The target is an ATP-binding cassette domain-containing protein from Bacteroidales.

Target sequence: MVSIKDLSYFYQSREGITQAIEGLTCSVADGEVLGLVGASGSGKSTLLHILSGILQDYKGEVLINGESPNPKHHSIALVPQHFGLLPWKSVRENILLPQAFGKACPRASKLPEIVAQLEVGHLLKRYPSQLSGGQKQRVALARAFVQSPDLLLMDEPFSALDIETAEKGRASFRSFQKELGVTTILVSHNPQEIETLTDRVQRMP

Starting nanobody, numbered sequentially along the chain: QVQLQESGGGLVQAGGSLRLSCAASGSLVSKNIMTWYRQAPGKQREWVATMPPEGKPPYASSVEGRFTLSRDNAKNTVYLQMNSLKPEDTAVYYCNLIIQLFWYWGQGTQVTVSS

Folding the sequences together gives this model.
């Protein structure tokens, strides 16, 4: 359960203070996929940083399962727009990267099944430079799904892919999200993704 | 707020040296992954080297032995010492910081190596 009440956030810059989030109130039920939409600069990325515990100096209340965002207590997984693969790490090492940072990966024992379903099992010893964009995206999904997270954040996860590859990624996401019942916030500008992948839509104020 | 500032680029003769700096806000250098990338005209951005929070920095094969990373945690700065520069090292060099898989980029600094 994610609860956001009257959330405001300000950035300080050389040009002065910019309000990135203007009094956002919303919630995400357990297992719900919330679509997050809004104009560029409307605070979508800022909200993801707050939920990850990176930005803490906000006004209002943000709770994940009744507690303020805390990376030591909450398992927060991210599928970033440009996949976030470390180029000097193998595919296997990238999928299990959360373990290297001391985070639990309770589904790591299911790694063979996860990578087979995502069609990347034959790539485990390869490096990101040897992968297509679609393969990189499916590796990033595998990394999220080995964690069984409290909250999954997806930041434009399919936007860098051609149409057919993006549809495969979306189908894989739907299958795993339904299997895990994972609470998800999906940032997307694609109306089809919002319509087909999300249960509700929140527009940034 | 995460802020990155690259510096140290310029024009240098082949065989010469430059030192690039990437200053980060807060205590971010000692706790997170700092990476250098470069982008030559008409090419894709490519990984150069990484300063991990702990352990030995990895380097791309094209620069190994010529480029050396170091850091100064008190100044929250990572340095890229570039020796034996070649014309093919000409590129915009970008500093990158990775926090919990969020990627932050600097504006880049131009390095030009003339023959």
């Amino acid at each position: 359960m994610v609860s956001i009440k009257d959330l405001s956030y300000f950035y300080q810059s050389r040009e002065g203070i910019t309000q990135a989030i203007e009094g956002l109130t919303c919630s995400v039920a357990d297992g719900e996929v919330l679509g997050l939409v809004g104009a560029s600069g409307s605070g979508k990325s800022t909200l993801l940083h707050i939920l990850s515990g990176i930005l803490q100096d906000y006004k209002g209340e943000v709770l994940i399962n009744g507690e303020s965002p805390n990376p030591k207590h909450h398992s927060i997984a991210l599928v970033p727009q440009h996949f976030g693969l470390l180029p000097w790490k193998s595919v296997r090492e990238n999928i299990l990267l959360p373990q290297a940072f001391g985070k639990a990966c309770p589904r790591a024992s299911k790694l063979p099944e996860i990578v087979a379903q995502l069609e990347v099992g034959h790539l485990l010893k390869r490096y990101p430079s040897q992968l297509s964009g679609g393969q990189k995206q499916r590796v990033a999904l595998a990394r999220a799904f080995v964690q069984s997270p409290d909250l999954l954040l997806m930041d434009e996860p399919f936007s860098a892919l051609d149409i057919e590859t993006a549809e495969k990624g979306r189908a894989s996401f739907r299958s795993f999200q339904k299997e895990l019942g994972v609470t998800t916030i999906l940032v997307s500008h694609n109306p089809q993704e919002i319509e087909t992948l999300t249960d509700r839509v929140q527009r940034m104020p | 707020q995460v802020q990155l500032q690259e510096s140290g680029g310029g024009l240098v003769q082949a065989g010469g040296s430059l030192r690039l700096s990437c200053a980060a806000s807060g205590s971010l250098v000692s706790k997170n992954i700092m990476t250098w990338y470069r982008q030559a005209p008409g090419k894709q951005r490519e990984w150069v080297a990484t300063m991990p929070p702990e352990g030995k920095p990895p380097y791309a094969s094209s620069v190994e032995g010529r480029f050396t990373l170091s850091r100064d945690n008190a100044k929250n700065t990572v340095y890229l010492q570039m020796n034996s520069l070649k014309p093919e090292d000409t590129a915009v060099y970008y500093c990158n910081l990775i926090i919990q898989l969020f990627w932050y980029w600097g504006q880049g600094t131009q390095v030009t190596v003339s023959s």

Every structure and outcome here is a model's prediction, untested by experiment.

## Candidate 1: Q100L and Y104N

We begin in the binder's CDR3, where Q100 rests against the target's I54 and Y104 both packs and hydrogen-bonds with its H49. With Q100L and Y104N, predicted affinity decreases, so the starting design remains the incumbent.

L100 turns to the target's P71, and N104 keeps the hydrogen bond without the packing. The binder's L101 also leaves the target's R143 for L97, P98 and F101. Losing the aromatic ring may matter, but either substitution could be responsible.

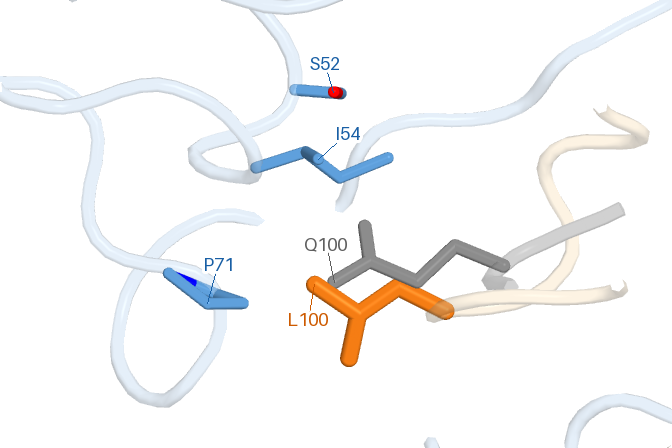
Q100L beside the target's S52, I54 and P71, with the old side chain gray, the new one orange and target residues blue. Dashes in these pictures mark polar contacts in a single prediction; the text counts only contacts that most of the models share.

## Candidate 2: E54K and W103F

The binder's E54, in CDR2, has no steady contact with the target, while W103, in CDR3, lies against the target's G84. The pair E54K and W103F is computed to be favorable, and this becomes the incumbent.

K54 likewise makes no lasting contact, and F103 stays on G84. A smaller ring might fit better, or the charge reversal might act at a distance; the contacts don't tell us.

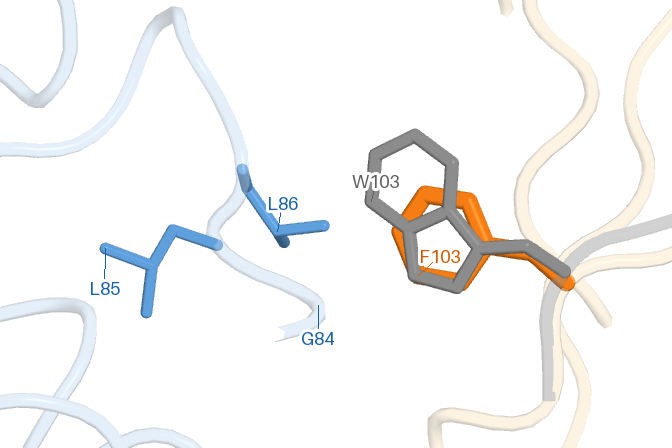
W103F beside the target's G84, L85 and L86.

## Candidate 3: I98Q and I99S

Now take neighboring CDR3 isoleucines: I98 grazes the target's L86, and I99 packs against its I54. Changing them to glutamine and serine is predicted to be severely damaging.

The binder can no longer be placed with confidence. Polar side chains presumably suit these greasy neighbors poorly.

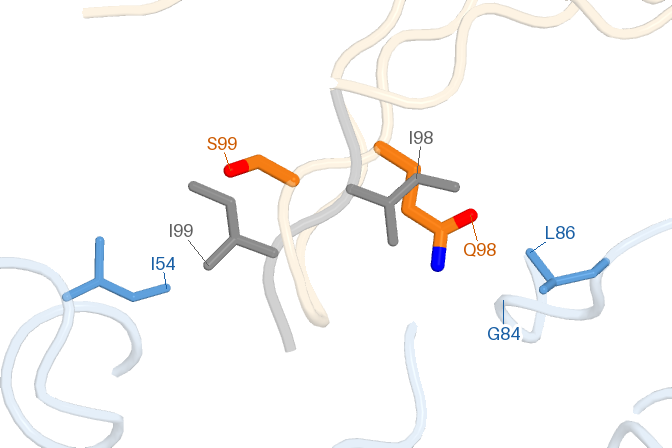
I98Q and I99S with the target's I54, G84 and L86.

## Candidate 4: I33F and I99A

In CDR1, I33 touches the target's W88 and F101. Here I33F is paired with I99A, at the position facing the target's I54. This candidate is expected to be a weaker binder.

F33 keeps its partners and adds the target's L86, but A99 hardly reaches I54. Thinner packing there may outweigh the added contact, though the larger ring could itself be a burden.

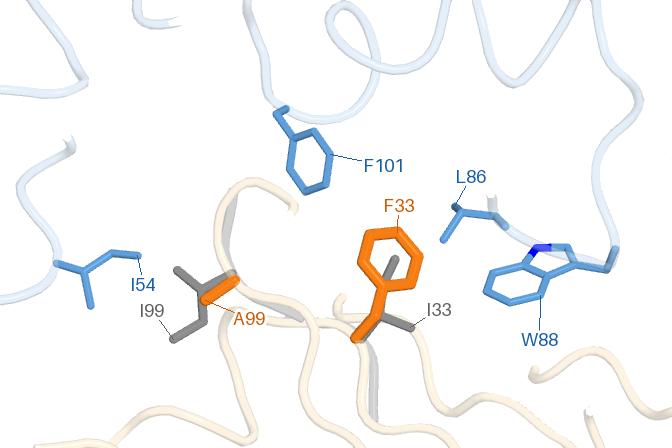
I33F and I99A with the target's I54, L86, W88 and F101.

## Candidate 5: F103Y and Y104V

Back in CDR3, F103 sits on the target's G84, and Y104 holds its H49. Making F103Y and Y104V together ranks far lower.

No reliable binding geometry emerges. Valine has neither tyrosine's ring nor its hydroxyl, and the hydroxyl added at 103 may be awkward to bury. Either could contribute.

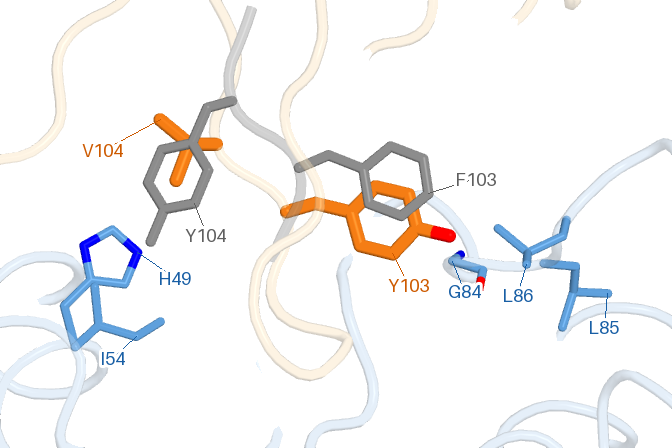
F103Y and Y104V with the target's H49, I54, G84, L85 and L86.

## Candidate 6: P58L

The binder's P58, in CDR2, leans on the target's W88. The single substitution P58L is predicted to be advantageous, and we carry it forward.

L58 also packs against W88, while the binder's I33 lets go of the target's F101. Leucine's longer, more flexible side chain probably covers the tryptophan ring better than proline does.

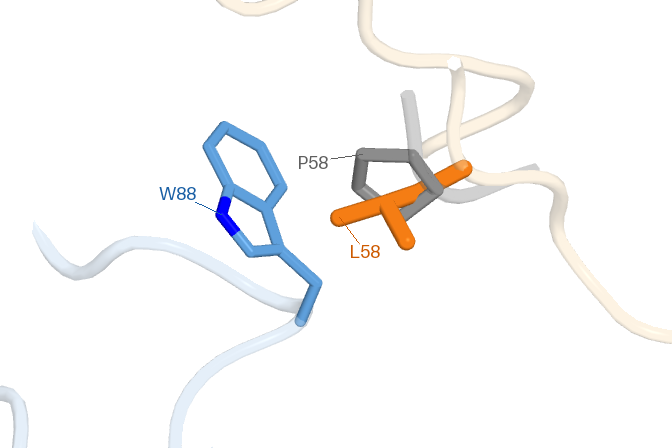
P58L beside the target's W88.

## Candidate 7: I98R and I99F

In the new incumbent, I98 brushes the target's L86 and W88, and I99 still meets its I54. With I98R and I99F, predicted affinity decreases sharply.

The binder's placement becomes uncertain, so we can only infer a cause: a charge among hydrophobic residues, too much bulk beside I54, or both.

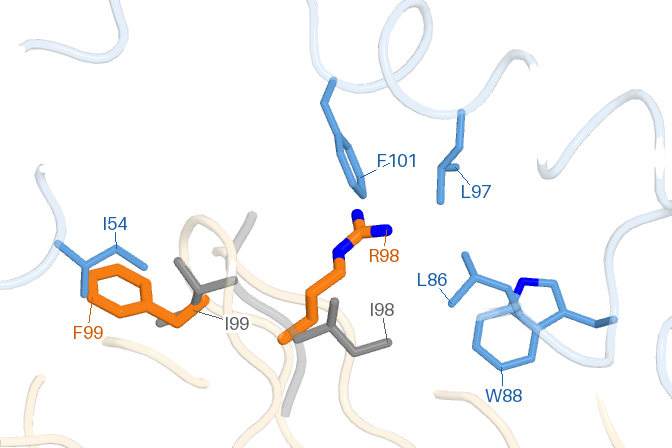
I98R and I99F laid onto the incumbent's pose, with the target's I54, L86, W88, L97 and F101.

## Candidate 8: T50V and I99V

Next, CDR2's T50, which touches the target's W88, becomes valine, as does I99, opposite the target's I54. The result is expected to be a stronger binder and takes over as incumbent.

Both valines keep those partners, and the binder's I33 regains the target's F101. T50V swaps a hydroxyl for a methyl at nearly constant size, which plausibly suits the tryptophan. I99V trims a carbon while remaining branched and hydrophobic. The gain belongs to the pair.

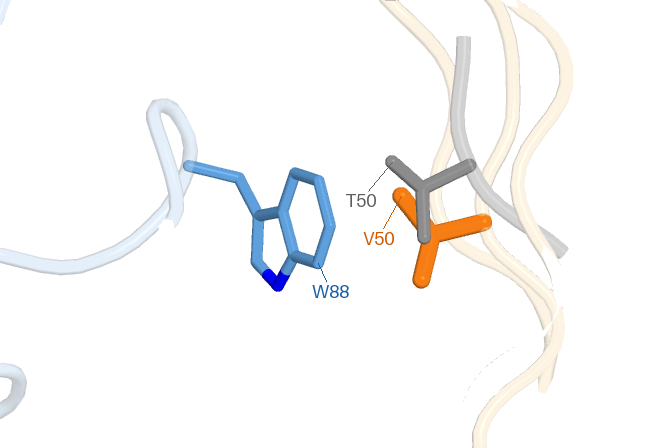
T50V beside the target's W88.

## Candidate 9: V50L and I98V

The binder's V50 now packs on the target's W88, and I98 lightly touches L86 and W88. Combining V50L with I98V is computed to be highly unfavorable, and the incumbent stays.

L50 still meets W88, while V98 only skims L86. Leucine may crowd the tryptophan, or the shorter residue at 98 may support CDR3 less well.

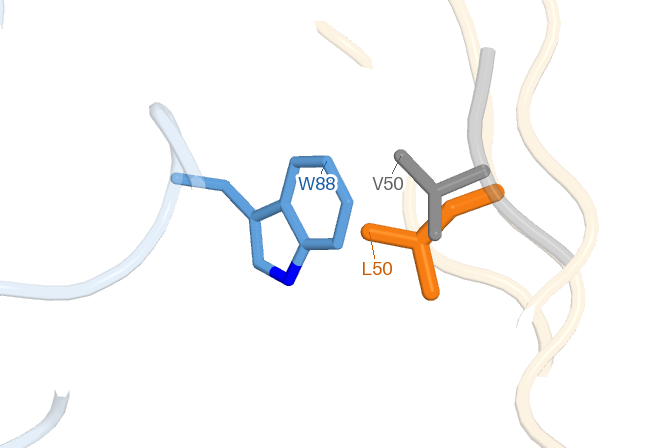
V50L beside the target's W88.

## Candidate 10: V50T and Q100R

Here V50, against the target's W88, returns to threonine. Q100, which in the incumbent packs on the target's I54 and hydrogen-bonds to the backbone of its S52, becomes arginine. The candidate ranks much lower.

T50 stays on W88, but R100 abandons both partners for the target's P71, where leucine also went. Glutamine's length and amide seem well matched to this spot, although the restored hydroxyl at 50 may share the blame.

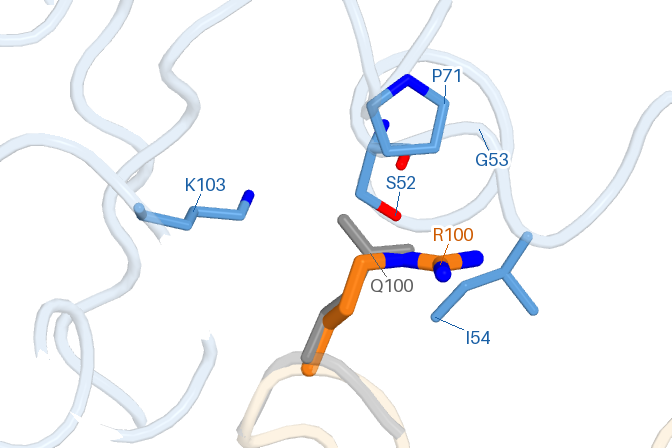
Q100R with the target's S52, G53, I54, P71 and K103.

## Candidate 11: F102L

The binder's F102 nestles among the target's L48, H49, S52, I54 and L78. What happens with leucine instead? Predicted affinity decreases steeply.

L102 retains H49, I54 and L78 but loses L48 and S52. It apparently cannot fill the pocket as the broad, flat ring does.

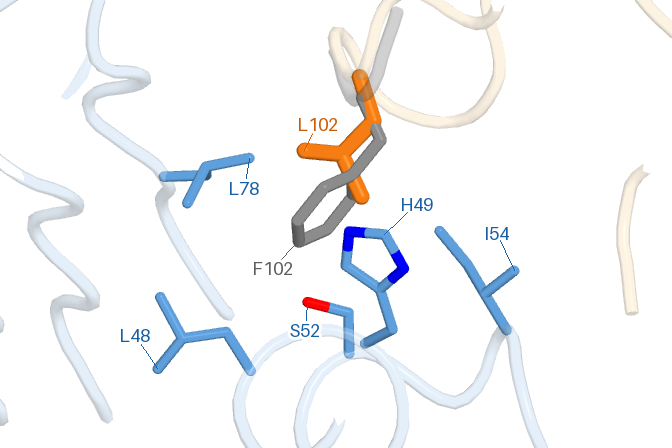
F102L among the target's L48, H49, S52, I54 and L78.

## Candidate 12: V50T and L58P

The binder's V50 and L58 both lie against the target's W88, and V50T with L58P restores the starting residues. This is expected to be a much weaker binder.

Both still touch W88, so the difference likely lies in how well they cover it. Notice that V99 is still present: it is not enough to preserve the incumbent's advantage.

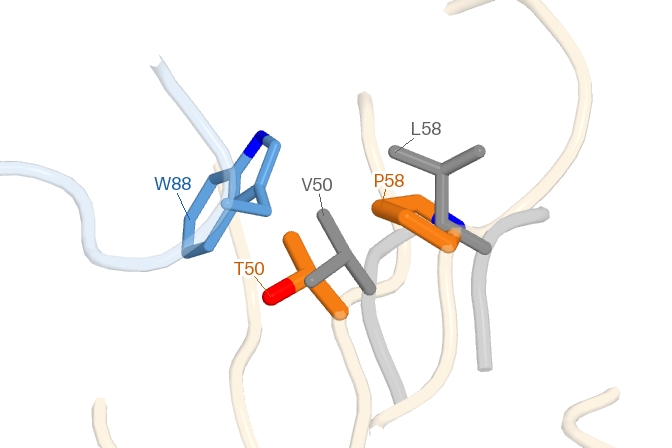
V50T and L58P beside the target's W88.

## Candidate 13: L101I

The binder's L101, in CDR3, packs against the target's R143. Exchanging it for its isomer, isoleucine, is predicted to be very damaging.

I101 keeps R143 and adds the target's G84. The binder's F103 picks up the target's L86, but L58 loses W88. Branching closer to the backbone may shift the loop and the binder's seating, so added contacts need not mean a better fit.

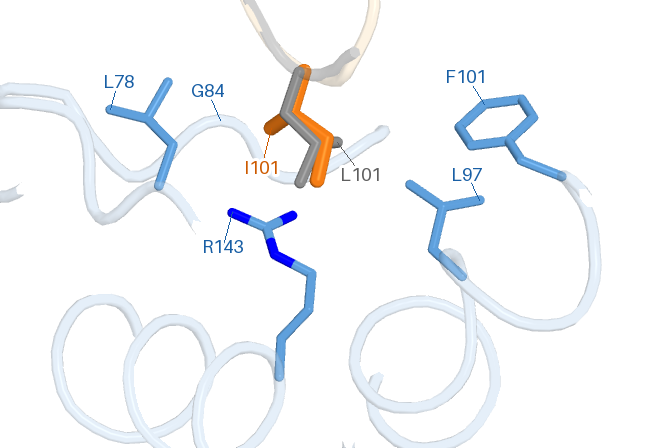
L101I with the target's L78, G84, L97, F101 and R143.

## Candidate 14: I98V and Y104L

We return to I98, just within reach of the target's L86 and W88, and to Y104, which packs and hydrogen-bonds with its H49. Together, I98V and Y104L rank far below the incumbent.

V98 now meets the target's F101, and the binder's F103 gains the target's L86, but L104 loses the hydrogen bond and scarcely touches H49. That loosened hold is a plausible cause, though I98V also appears in the unfavorable candidate 9.

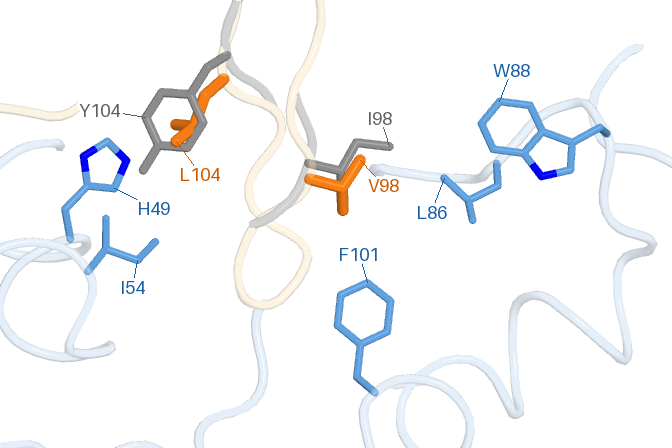
I98V and Y104L with the target's H49, I54, L86, W88 and F101.

## Candidate 15: F102M

Methionine now replaces F102 in the pocket formed by the target's L48, H49, S52, I54 and L78. The substitution is computed to be strongly unfavorable.

M102 reaches everything but S52. Taken with F102L, this suggests that the pocket wants a rigid aromatic shape as well as hydrophobicity.

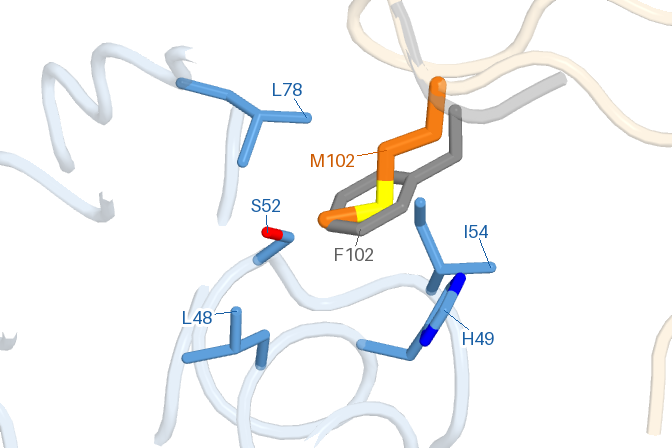
F102M among the target's L48, H49, S52, I54 and L78.

## Candidate 16: V50F

The binder's V50, beside the target's W88, becomes phenylalanine. The model expects a far weaker binder.

F50 touches W88 and extends to the target's K89, but the binder's I33 loses W88 and F102 loses the target's S52. The ring probably acts as a wedge, disturbing even the distant pocket.

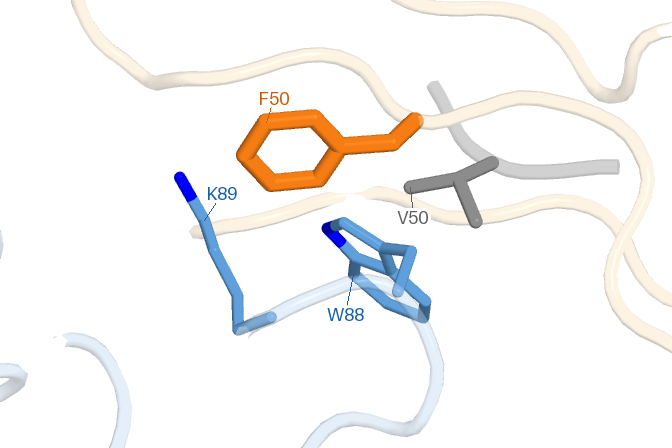
V50F beside the target's W88 and K89.

## Candidate 17: L101I and F103L

In CDR3, L101 rests on the target's R143 and F103 on its G84. With L101I and F103L together, predicted affinity decreases greatly.

Neither new side chain keeps a steady hold on the target, suggesting that this stretch sits more loosely. Since L101I is already very unfavorable alone, we cannot judge F103L separately.

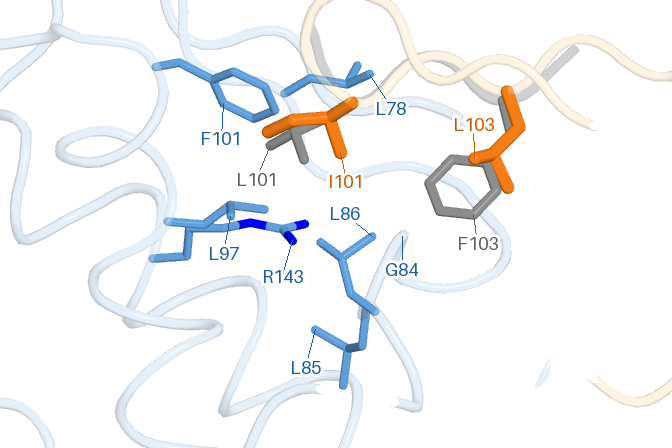
L101I and F103L with the target's L78, G84, L85, L86, L97, F101 and R143.

## Candidate 18: L101A

Here the binder's L101, R143's partner, is cut back to alanine. This candidate ranks far lower.

A101 touches the target's L78 instead of R143. Alanine seems too short and isoleucine differently branched, so leucine's particular shape appears to matter.

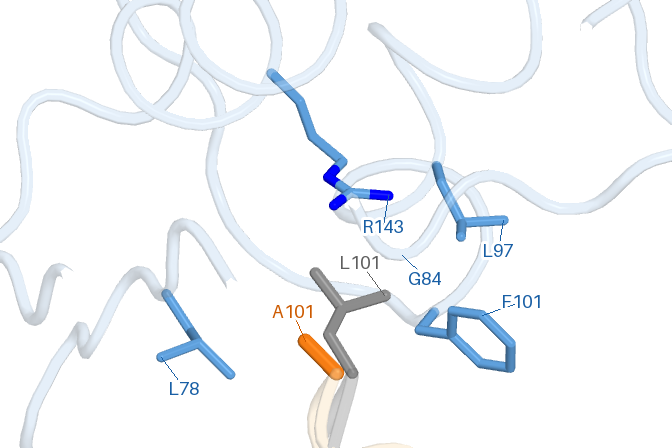
L101A with the target's L78, G84, L97, F101 and R143.

## What the target wants

The best design overall is candidate 8, carrying T50V, E54K, P58L, I99V and W103F. It ranks far higher than the start, with a confidently predicted interface.

Final sequence: QVQLQESGGGLVQAGGSLRLSCAASGSLVSKNIMTWYRQAPGKQREWVAVMPPKGKPLYASSVEGRFTLSRDNAKNTVYLQMNSLKPEDTAVYYCNLIVQLFFYWGQGTQVTVSS

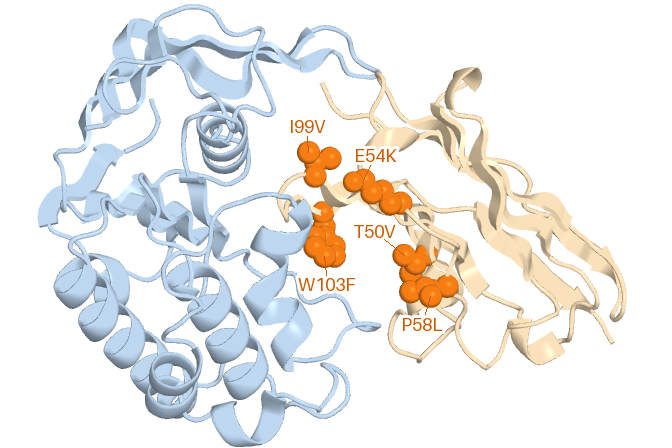
The final complex, with the target pale blue, the binder pale orange and side chains that differ from the start as orange spheres.

The predictions favor a snug hydrophobic collar around the target's W88, made by the binder's I33, T35, W47, V50 and L58. Leucine beats proline at 58. Position 50 appears to want something small and nonpolar, with no room for phenylalanine.

In CDR3, they most clearly favor F102 in the pocket at the target's L48, H49, S52, I54 and L78, and L101 against its R143. Evidence from paired substitutions also supports isoleucine at 98, a modest branched hydrophobe at 99 against the target's I54, Q100 for the S52 backbone hydrogen bond, phenylalanine at 103 over G84, and Y104 to both pack and hydrogen-bond with H49. The binder's Q1, never varied, engages the target's Y11 and the backbone of Q12.

By these predictions, avoid polar or charged replacements at 98 and 99, extra bulk at 50, removing the rings at 102 and 104, and even conservative-looking changes at 101.